Mutating a nanobody against an ArsR family regulator

The target is an ArsR family transcriptional regulator from Nocardioidaceae.

Target sequence: MLLPILRSQLQGEVLALTYLNPDAEYSITELAKLIGASVKSTHHEVSRLVDGGLLLDRRLGTSRMVKAAPDTVLARPLTDLLAVTYGPLPVLTRALATVPGIDLAFIYGSWAARYHGEAGPVPADVDVLVVGTPDRDDLDDQAHEAERILRREVNIRRVRPQAWYESDDPFLSTVRTRPMVPLAIKADGSDQS

Starting nanobody, numbered sequentially along the chain: QVQLQESGGGLVQAGGSLRLSCAASGRIFRLYNAGWFRQAPGKEREFVATIILPKGSTYYTDSVKGRFTISRDNAKNTVYLQMNSLKPDDTAVYYCAAYLPEPDPEGLERNAQYWGQGTQVTVSS

The two are predicted to dock like this:
């Protein structure tokens, strides 16, 4: 667990999504989808955070919309804490969404290991693997912006699709056998219904 | 994004064979591991077989070893499950899945990014 003083990974992910994008509002269903959690568990966690004054809510039709609570005395220290723990997920997802040519992206290395429950200190950097044909300068620009927000080194490695699915290179073999956390990047040029 | 569709299920007598196909839509399917799961009535969904990157190494649950073979044709964007020597205990809905590499086999279902809708296999005695 990235921050074991929290009740759950779900709590950390809800807080990071909201506090690291404080002007955005989310429905319970949207939060659940973005985090990959059940609507029921997401609703329960949101209710606890609203009751504790850490999220604001309002009704929009039948949907409960939630956002960060920017005026709480905890907003600044909580945002800083989340940036260095759970922040990589929402920050890198947004950053890489602007880069064409990405087929698959995920966090690997020590951050992904901590996310999946291996014990240890908060990782000093964030290692990202991008499979596809994105422009290197575009990736470098997004890595630098993410580093500014997350206040940690962000290392993005680009791998061509054929290498990912065919190569037995020792680095790629290690990545495939160790924990990874996918970034929800929509492939450019995908079919639309 | 990837949509998965299973086919090839049906009714077969014990000792018979079936070949399931999982056709994928989407150019990125080959970047994922692929596998088959099954769910019998009243039971939890269980792992059956997987074929993993980069070399197409295969892994099977014990109850199907030697009888089932998973294979993959990237040119056709399709994964197959050849099922031989079928037994009534193999009766289930069979699901195709695509997932990122996972070091823990029990985590395969949790890490599945895409699932098919399933195809029914019924083995009569």
């Amino acid at each position: 667990m990235l921050l074991p003083i929290l009740r759950s990974q779900l709590q950390g992910e809800v807080l990071a999504l909201t506090y690291l994008n404080p002007d955005a509002e989310y429905s319970i269903t949207e939060l659940a989808k973005l985090i990959g959690a059940s609507v029921k568990s997401t609703h329960h966690e949101v209710s606890r955070l609203v009751d504790g004054g850490l999220l604001l809510d309002r009704r929009l039709g039948t949907s409960r919309m939630v956002k960060a609570a920017p005026d709480t005395v905890l907003a600044r220290p909580l945002t800083d804490l989340l940036a260095v723990t759970y922040g990589p997920l929402p920050v890198l997802t947004r950053a890489l969404a602007t880069v064409p040519g990405i087929d698959l992206a995920f966090i690997y290395g020590s951050w992904a290991a901590r996310y999946h429950g291996e014990a240890g200190p908060v990782p000093a950097d964030v290692d990202v693997l991008v499979v596809g044909t994105p422009d290197r300068d575009d990736l470098d620009d997004q890595a630098h912006e993410a580093e500014r927000i997350l206040r940690r080194e962000v290392n993005i490695r680009r791998v061509r699709p054929q290498a990912w699915y065919e190569s037995d290179d020792p680095f790629l073999s290690t990545v495939r056998t160790r924990p990874m956390v996918p970034l929800a990047i929509k492939a450019d040029g995908s079919d639309q219904s | 994004q990837v949509q998965l569709q299973e086919s090839g299920g049906g009714l077969v007598q014990a000792g018979g064979s079936l070949r399931l196909s999982c056709a994928a839509s989407g150019r990125i399917f080959r970047l994922y591991n692929a596998g088959w799961f099954r769910q019998a009535p009243g039971k939890e969904r269980e792992f059956v077989a997987t074929i993993i990157l980069p070399k197409g190494s295969t892994y099977y649950t014990d109850s199907v070893k030697g009888r089932f073979t998973i294979s993959r044709d990237n040119a056709k964007n399709t994964v197959y499950l050849q099922m031989n020597s079928l037994k009534p205990d193999d009766t289930a809905v069979y699901y195709c899945a695509a997932y990122l590499p996972e070091p823990d086999p029990e985590g395969l279902e949790r890490n599945a990014q895409y699932w098919g809708q399933g195809t029914q296999v019924t083995v009569s005695s």

All structures and binding effects described here are computed predictions, and none has been measured.

1. What does Arg27Ile do in the binder's CDR1, where the arginine hydrogen-bonds to the backbone of target Asp188? The candidate is predicted to bind more tightly and becomes the current lead. Ile27 makes no lasting contact with the target, but binder Lys55 and Asn74 gain hydrogen bonds to target Tyr165, Lys55 meets target Glu166, and binder Leu31 loses touch with Tyr165. The benefit may come from this resettling of the interface.

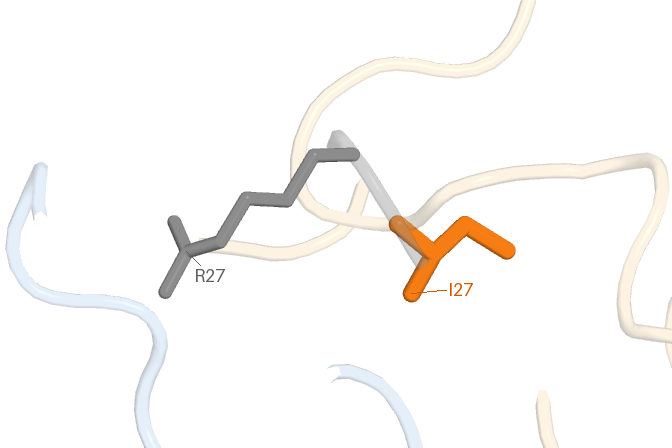
Arg27Ile, with the old binder laid onto the new pose and no target residue near enough to draw; close-ups show old side chains in gray, new ones in orange and target residues in blue. The close-ups each come from a single predicted structure, whose polar contacts are dashed; only those that persist from model to model count as bonds in the text.

2. How does Leu31Phe fare, given that this CDR1 leucine nestles among target Leu104, Val131, Pro161 and Trp164, with its backbone hydrogen-bonded to Trp164? Predicted binding is much weaker, and the current lead stays. The candidate cannot be placed reliably on the target. Both side chains are hydrophobic, so the likely problem is shape: a rigid ring may not fit a pocket that suits leucine.

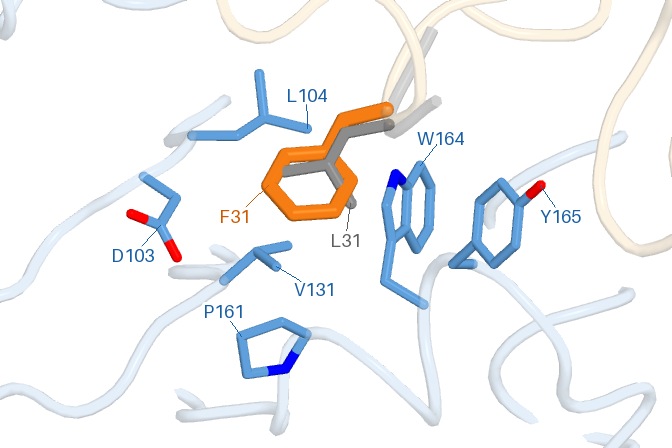
Leu31Phe with target Asp103, Leu104, Val131, Pro161, Trp164 and Tyr165.

3. What follows from Leu53Arg + Pro54Phe in CDR2, where the leucine rests against target Trp164 and Tyr165 and the proline against Glu166 and Arg176? This candidate is predicted to bind far more weakly and is dropped. No dependable binding arrangement emerges. The pair puts a charge beside aromatic rings and replaces a compact, loop-stiffening residue with a bulky one, and either change could be responsible.

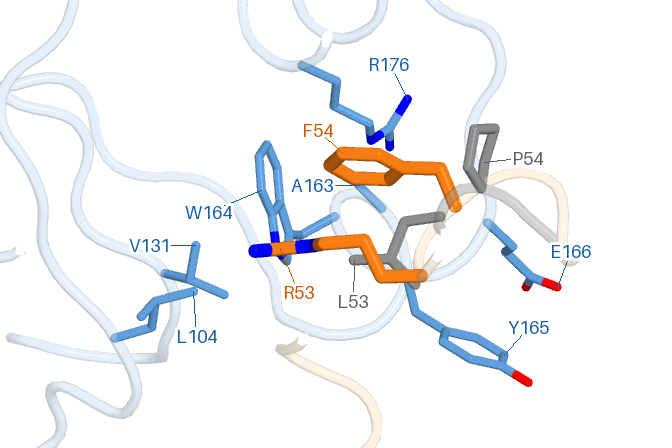
Leu53Arg + Pro54Phe laid onto the earlier pose, with target residues including Trp164, Tyr165, Glu166 and Arg176.

4. Does Leu108Ile matter, at a CDR3 position with no persistent target contact? The candidate is predicted to bind more tightly and takes over as the current lead. Ile108 also stays clear of the target, so contacts do not explain the gain. Branching closer to the backbone might influence how the loop sits, but that is conjecture.

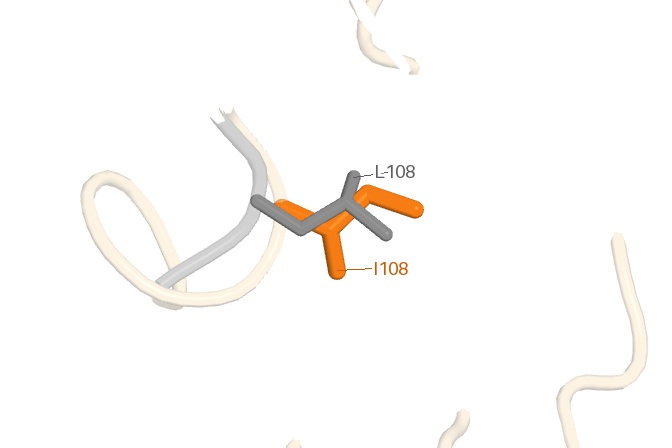
Leu108Ile, with no target residue near enough to draw.

5. What is the effect of Leu100Asp, where the CDR3 leucine lies on target Leu104, Phe106, Met180 and Pro182? The prediction is for much weaker binding, so the leucine stays. The modelled complex is too uncertain to show new contacts. This part of the target is hydrophobic, and a short, charged aspartate would probably give up its surrounding water without finding a polar partner.

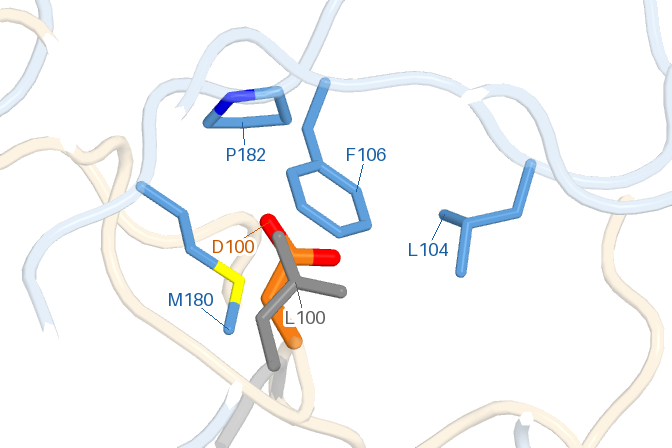
Leu100Asp laid onto the earlier pose, with target Leu104, Phe106, Met180 and Pro182.

6. What about Arg30Tyr + Leu100Pro, replacing a CDR1 arginine that leans on target Tyr165 and the same CDR3 leucine on its hydrophobic patch? The pair is predicted to bind far more weakly, with no trustworthy placement, and is discarded. Proline could bend CDR3 and cover less of the patch, while tyrosine could crowd the target's Tyr165. Their separate effects cannot be told apart.

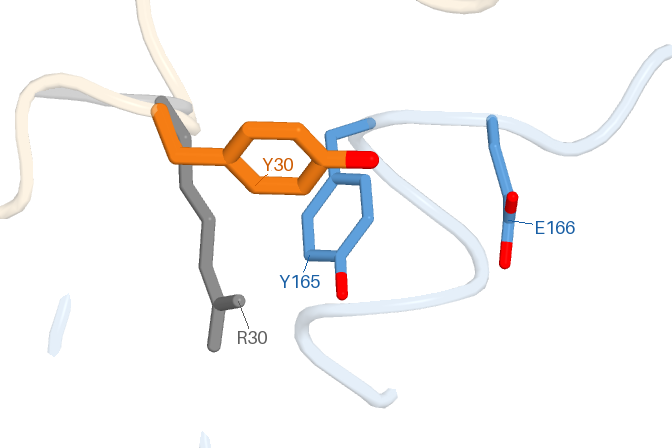
Arg30Tyr from the paired mutation, laid onto the earlier pose, with target Tyr165 and Glu166.

7. How does Arg30His alone affect that contact with target Tyr165? Predicted binding is about the same, and the current lead keeps its arginine. His30 still lies against Tyr165. Its flat ring may stand in for arginine's flat guanidinium group, which suggests that a full positive charge is not essential here.

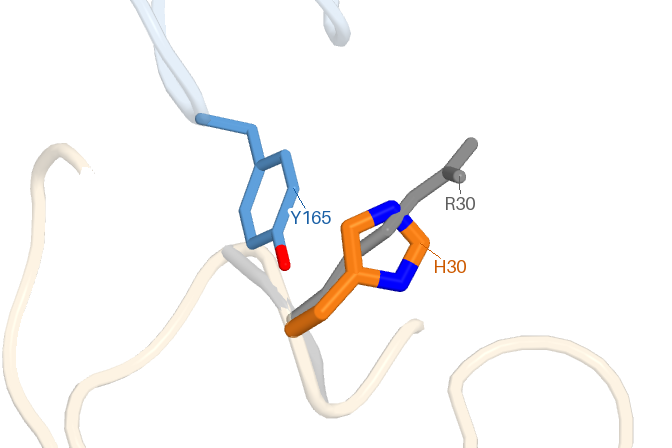
Arg30His with target Tyr165.

8. And what does Arg30Asn do at the same spot beside target Tyr165? This candidate is predicted to bind much more weakly and is set aside. Its position on the target is unresolved. Asparagine is smaller than arginine or histidine and may offer too little surface to cover the tyrosine ring.

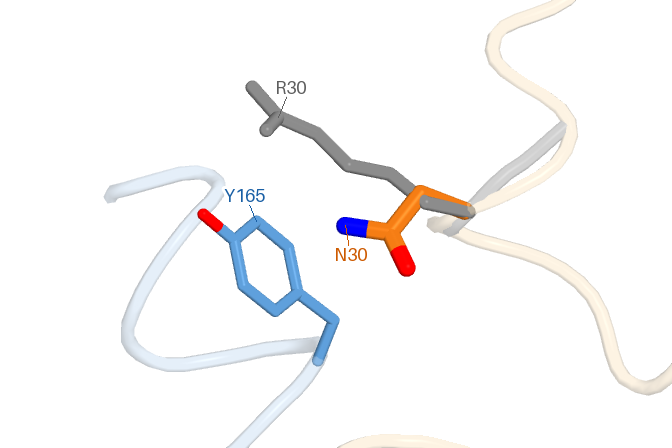
Arg30Asn laid onto the earlier pose, with target Tyr165.

9. What comes of Pro54Ser, where the CDR2 proline sits against target Glu166 and Arg176? The candidate is predicted to bind more weakly, so the proline remains. Ser54 only grazes target Tyr165, Glu166, Ser167 and Arg176, and binder Pro103 loses its contact with target Arg178. Although the surroundings are polar, proline's ring probably provides a snug fit and a fixed backbone that serine cannot.

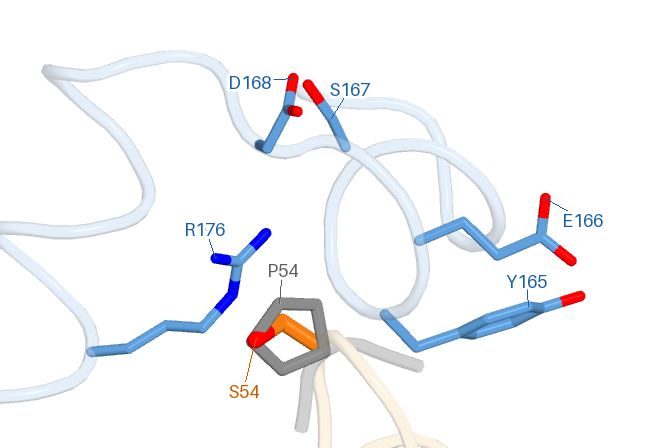
Pro54Ser with target Tyr165, Glu166, Ser167, Asp168 and Arg176.

10. How does Leu53Trp play out against target Trp164 and Tyr165, the rings this CDR2 leucine touches? Binding is predicted to be far weaker, and the current lead is unchanged. No convincing complex is modelled. Aromatic rings often pair well, but tryptophan's large double ring probably needs more room than this site offers.

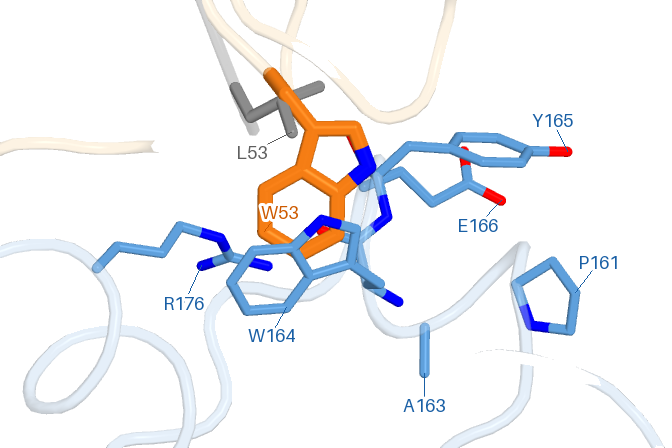
Leu53Trp laid onto the earlier pose, with target residues including Pro161, Trp164, Tyr165 and Arg176.

11. What happens with Pro101Gly + Glu102Ile in CDR3, where the proline contacts target Trp164, Arg176 and Met180 and the glutamate just brushes Arg176? The candidate is predicted to bind more tightly, and both mutations enter the current lead. Gly101 only skims Arg176 and Met180, while Ile102 settles against target Thr177 and binder Pro103 leaves target Thr177 and Arg178. A more flexible backbone may let position 102 reach the target's helix, though neither mutation can be credited alone.

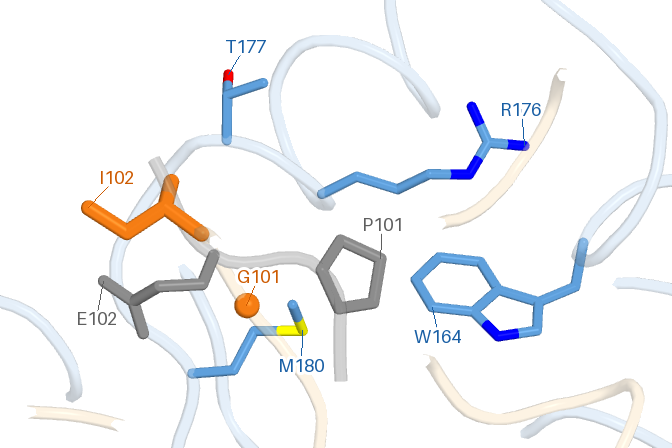
Pro101Gly + Glu102Ile with target Trp164, Arg176, Thr177 and Met180.

12. What does Asn111Tyr change, at a CDR3 position that has no regular contact with the target? The candidate is predicted to bind about as tightly as the current lead and is not adopted. Tyr111 reaches target His116, but this contact lies outside the main site and apparently adds little.

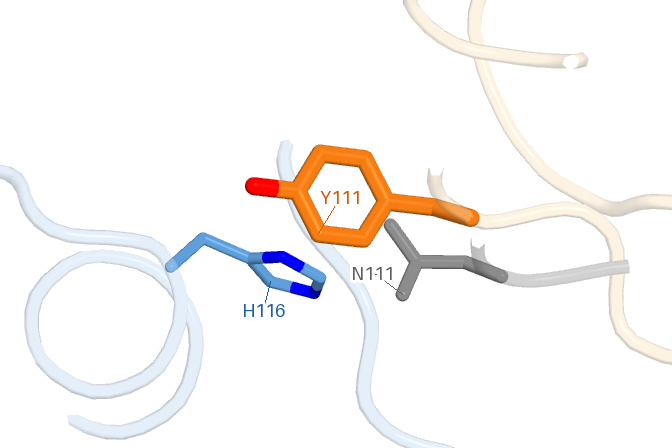
Asn111Tyr with target His116.

13. How does Leu31Asn fare, when the leucine here touches target Asp103, Leu104, Val131, Pro161, Trp164 and Tyr165 and makes a backbone hydrogen bond to Trp164? It is predicted to bind much more weakly and goes no further. Asn31 keeps that bond and its contact with Trp164 but loses the rest of the pocket, and binder Arg30 loses a hydrogen bond to target Tyr165. Asparagine is near leucine in size but polar, so with the phenylalanine result this suggests the pocket needs both the right shape and a hydrophobic surface.

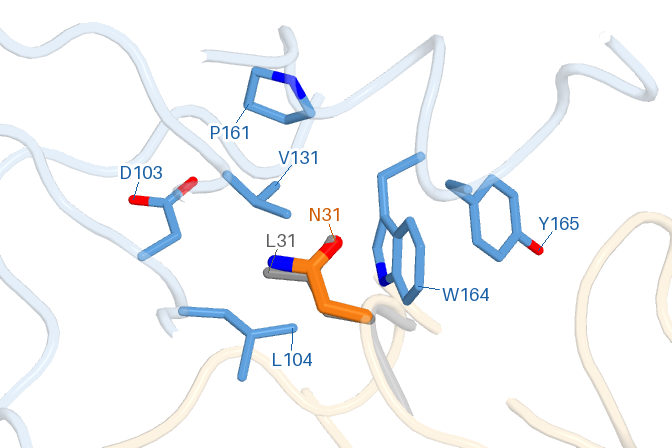
Leu31Asn with target Asp103, Leu104, Val131, Pro161, Trp164 and Tyr165.

14. What is the result of Pro54Lys, with the proline now tucked against target Glu166, Ser167 and Arg176? Far weaker binding is predicted, and the mutation is left behind. The candidate finds no well-defined position. Lysine might pair with Glu166, but it also brings a long, positive side chain near Arg176 and, like serine, gives up proline's hold on the backbone.

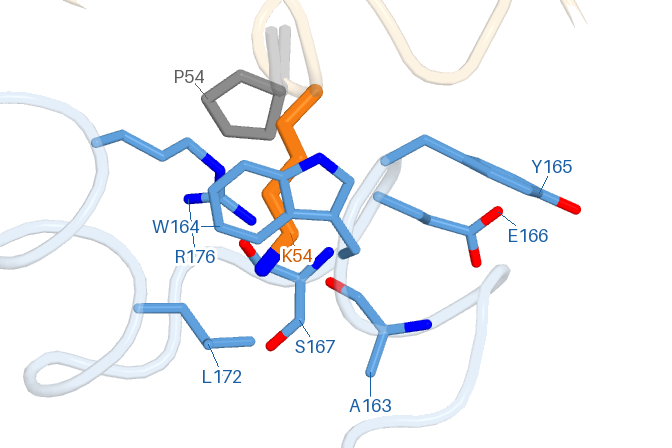
Pro54Lys laid onto the earlier pose, with target residues including Glu166, Ser167, Leu172 and Arg176.

15. What does Lys55Ala do, given that this CDR2 lysine forms a salt bridge with target Asp168? Predicted binding is essentially unchanged, and the current lead stands. Ala55 touches target Glu166 and makes a backbone-to-backbone hydrogen bond with target Tyr165. Binder Asn74 also gains a hydrogen bond to that tyrosine, while binder Arg30 loses its own and Leu31 loses contact with it. Either the salt bridge is worth little or the new contacts compensate.

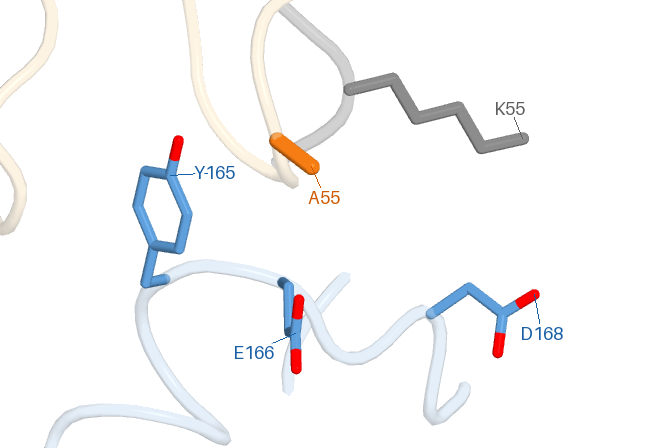
Lys55Ala with target Tyr165, Glu166 and Asp168.

16. Where does Tyr32Val lead, replacing a CDR1 ring that rests on target Leu104? The candidate is predicted to bind more weakly, so the tyrosine is kept. Val32 hardly reaches Leu104. Binder Arg30 moves its hydrogen bond from target Tyr165 to Gln162, binder Arg72 bonds to Tyr165, and binder Leu31 and Pro54 lose touch with target Tyr165 and Ser167, respectively. The larger ring probably both covers Leu104 and steadies the neighbouring loops.

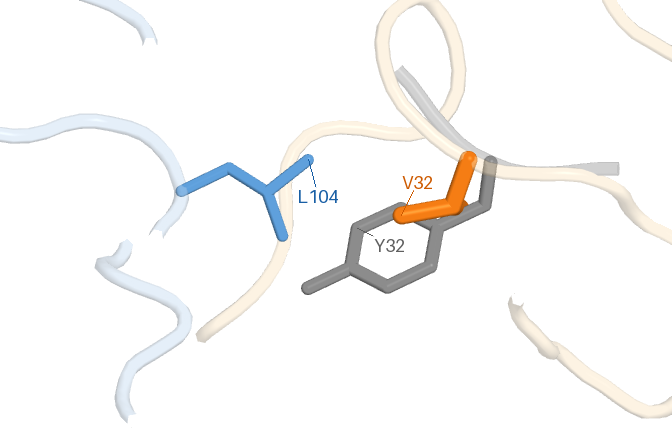
Tyr32Val with target Leu104.

17. How does Ile102Thr affect the CDR3 contact with target Thr177? The candidate is predicted to bind about equally well, and the current lead retains isoleucine. Thr102 lies against Thr177 too. Both side chains branch near the backbone, so shape may count for more here than a fully hydrophobic surface.

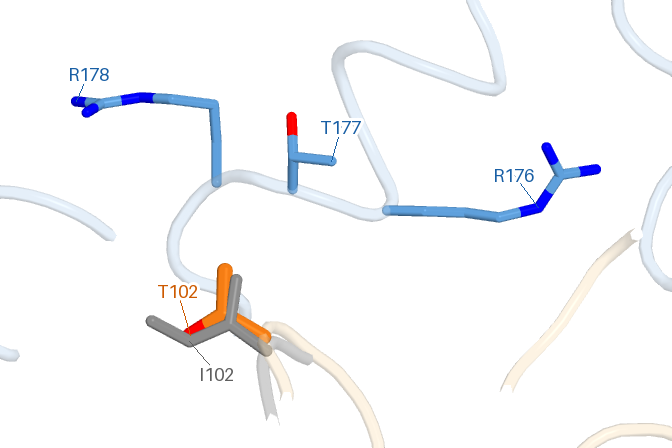
Ile102Thr with target Arg176, Thr177 and Arg178.

18. What does Leu53Met bring to the CDR2 position against target Trp164 and Tyr165? Predicted binding holds roughly level, and the mutation is not carried forward. Met53 keeps both contacts, although binder Pro54 no longer touches target Ser167. Methionine is hydrophobic, flexible and close to leucine in volume, so it can probably adapt where tryptophan cannot.

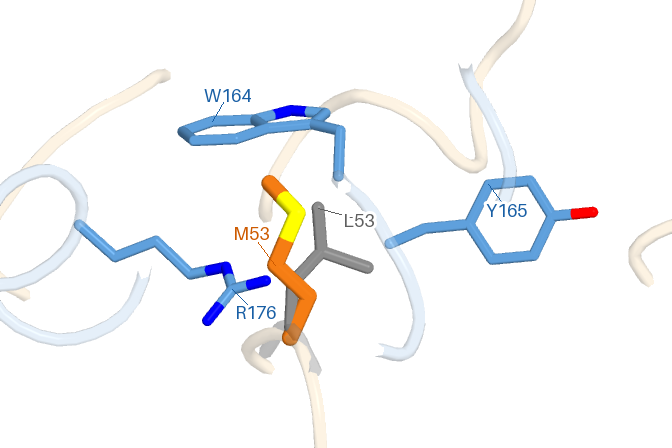
Leu53Met with target Trp164, Tyr165 and Arg176.

The best design overall is candidate 11, carrying Arg27Ile + Pro101Gly + Glu102Ile + Leu108Ile. It is predicted to bind much more tightly than the starting nanobody, and its interface is modelled with confidence.

Final sequence: QVQLQESGGGLVQAGGSLRLSCAASGIIFRLYNAGWFRQAPGKEREFVATIILPKGSTYYTDSVKGRFTISRDNAKNTVYLQMNSLKPDDTAVYYCAAYLGIPDPEGIERNAQYWGQGTQVTVSS

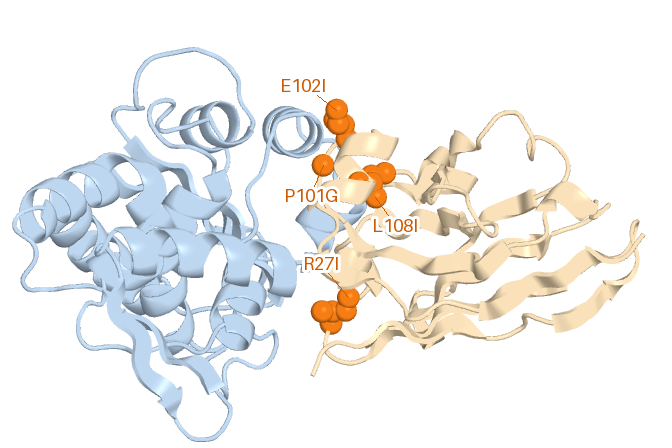
The whole final complex, with the target in pale blue, the binder in pale orange and the side chains that differ from the start as orange spheres.

The predictions favor a binder that covers the target's hydrophobic surface around Leu104, Trp164, Tyr165 and Met180 with closely fitting side chains. In CDR1, that means leucine at 31, filling the pocket by target Val131 and Pro161 with its backbone bonded to Trp164. Beside it, they favor tyrosine at 32 over target Leu104, and arginine or histidine at 30 against target Tyr165. In CDR2, they favor a medium-sized hydrophobic residue at 53, leucine or methionine, followed by proline at 54. In CDR3, they favor leucine at 100 on target Leu104 and Met180, and glycine at 101 together with isoleucine or threonine at 102 against target Thr177.

Isoleucines at binder positions 27 and 108 are also favored, apparently through indirect effects, while the salt bridge from position 55 and an added contact from 111 seem optional. The changes the predictions argue against are large rings at binder positions 31 or 53, a polar residue at 31, a negative charge at 100, side chains as small as asparagine at 30 or valine at 32, and loss of the proline at 54.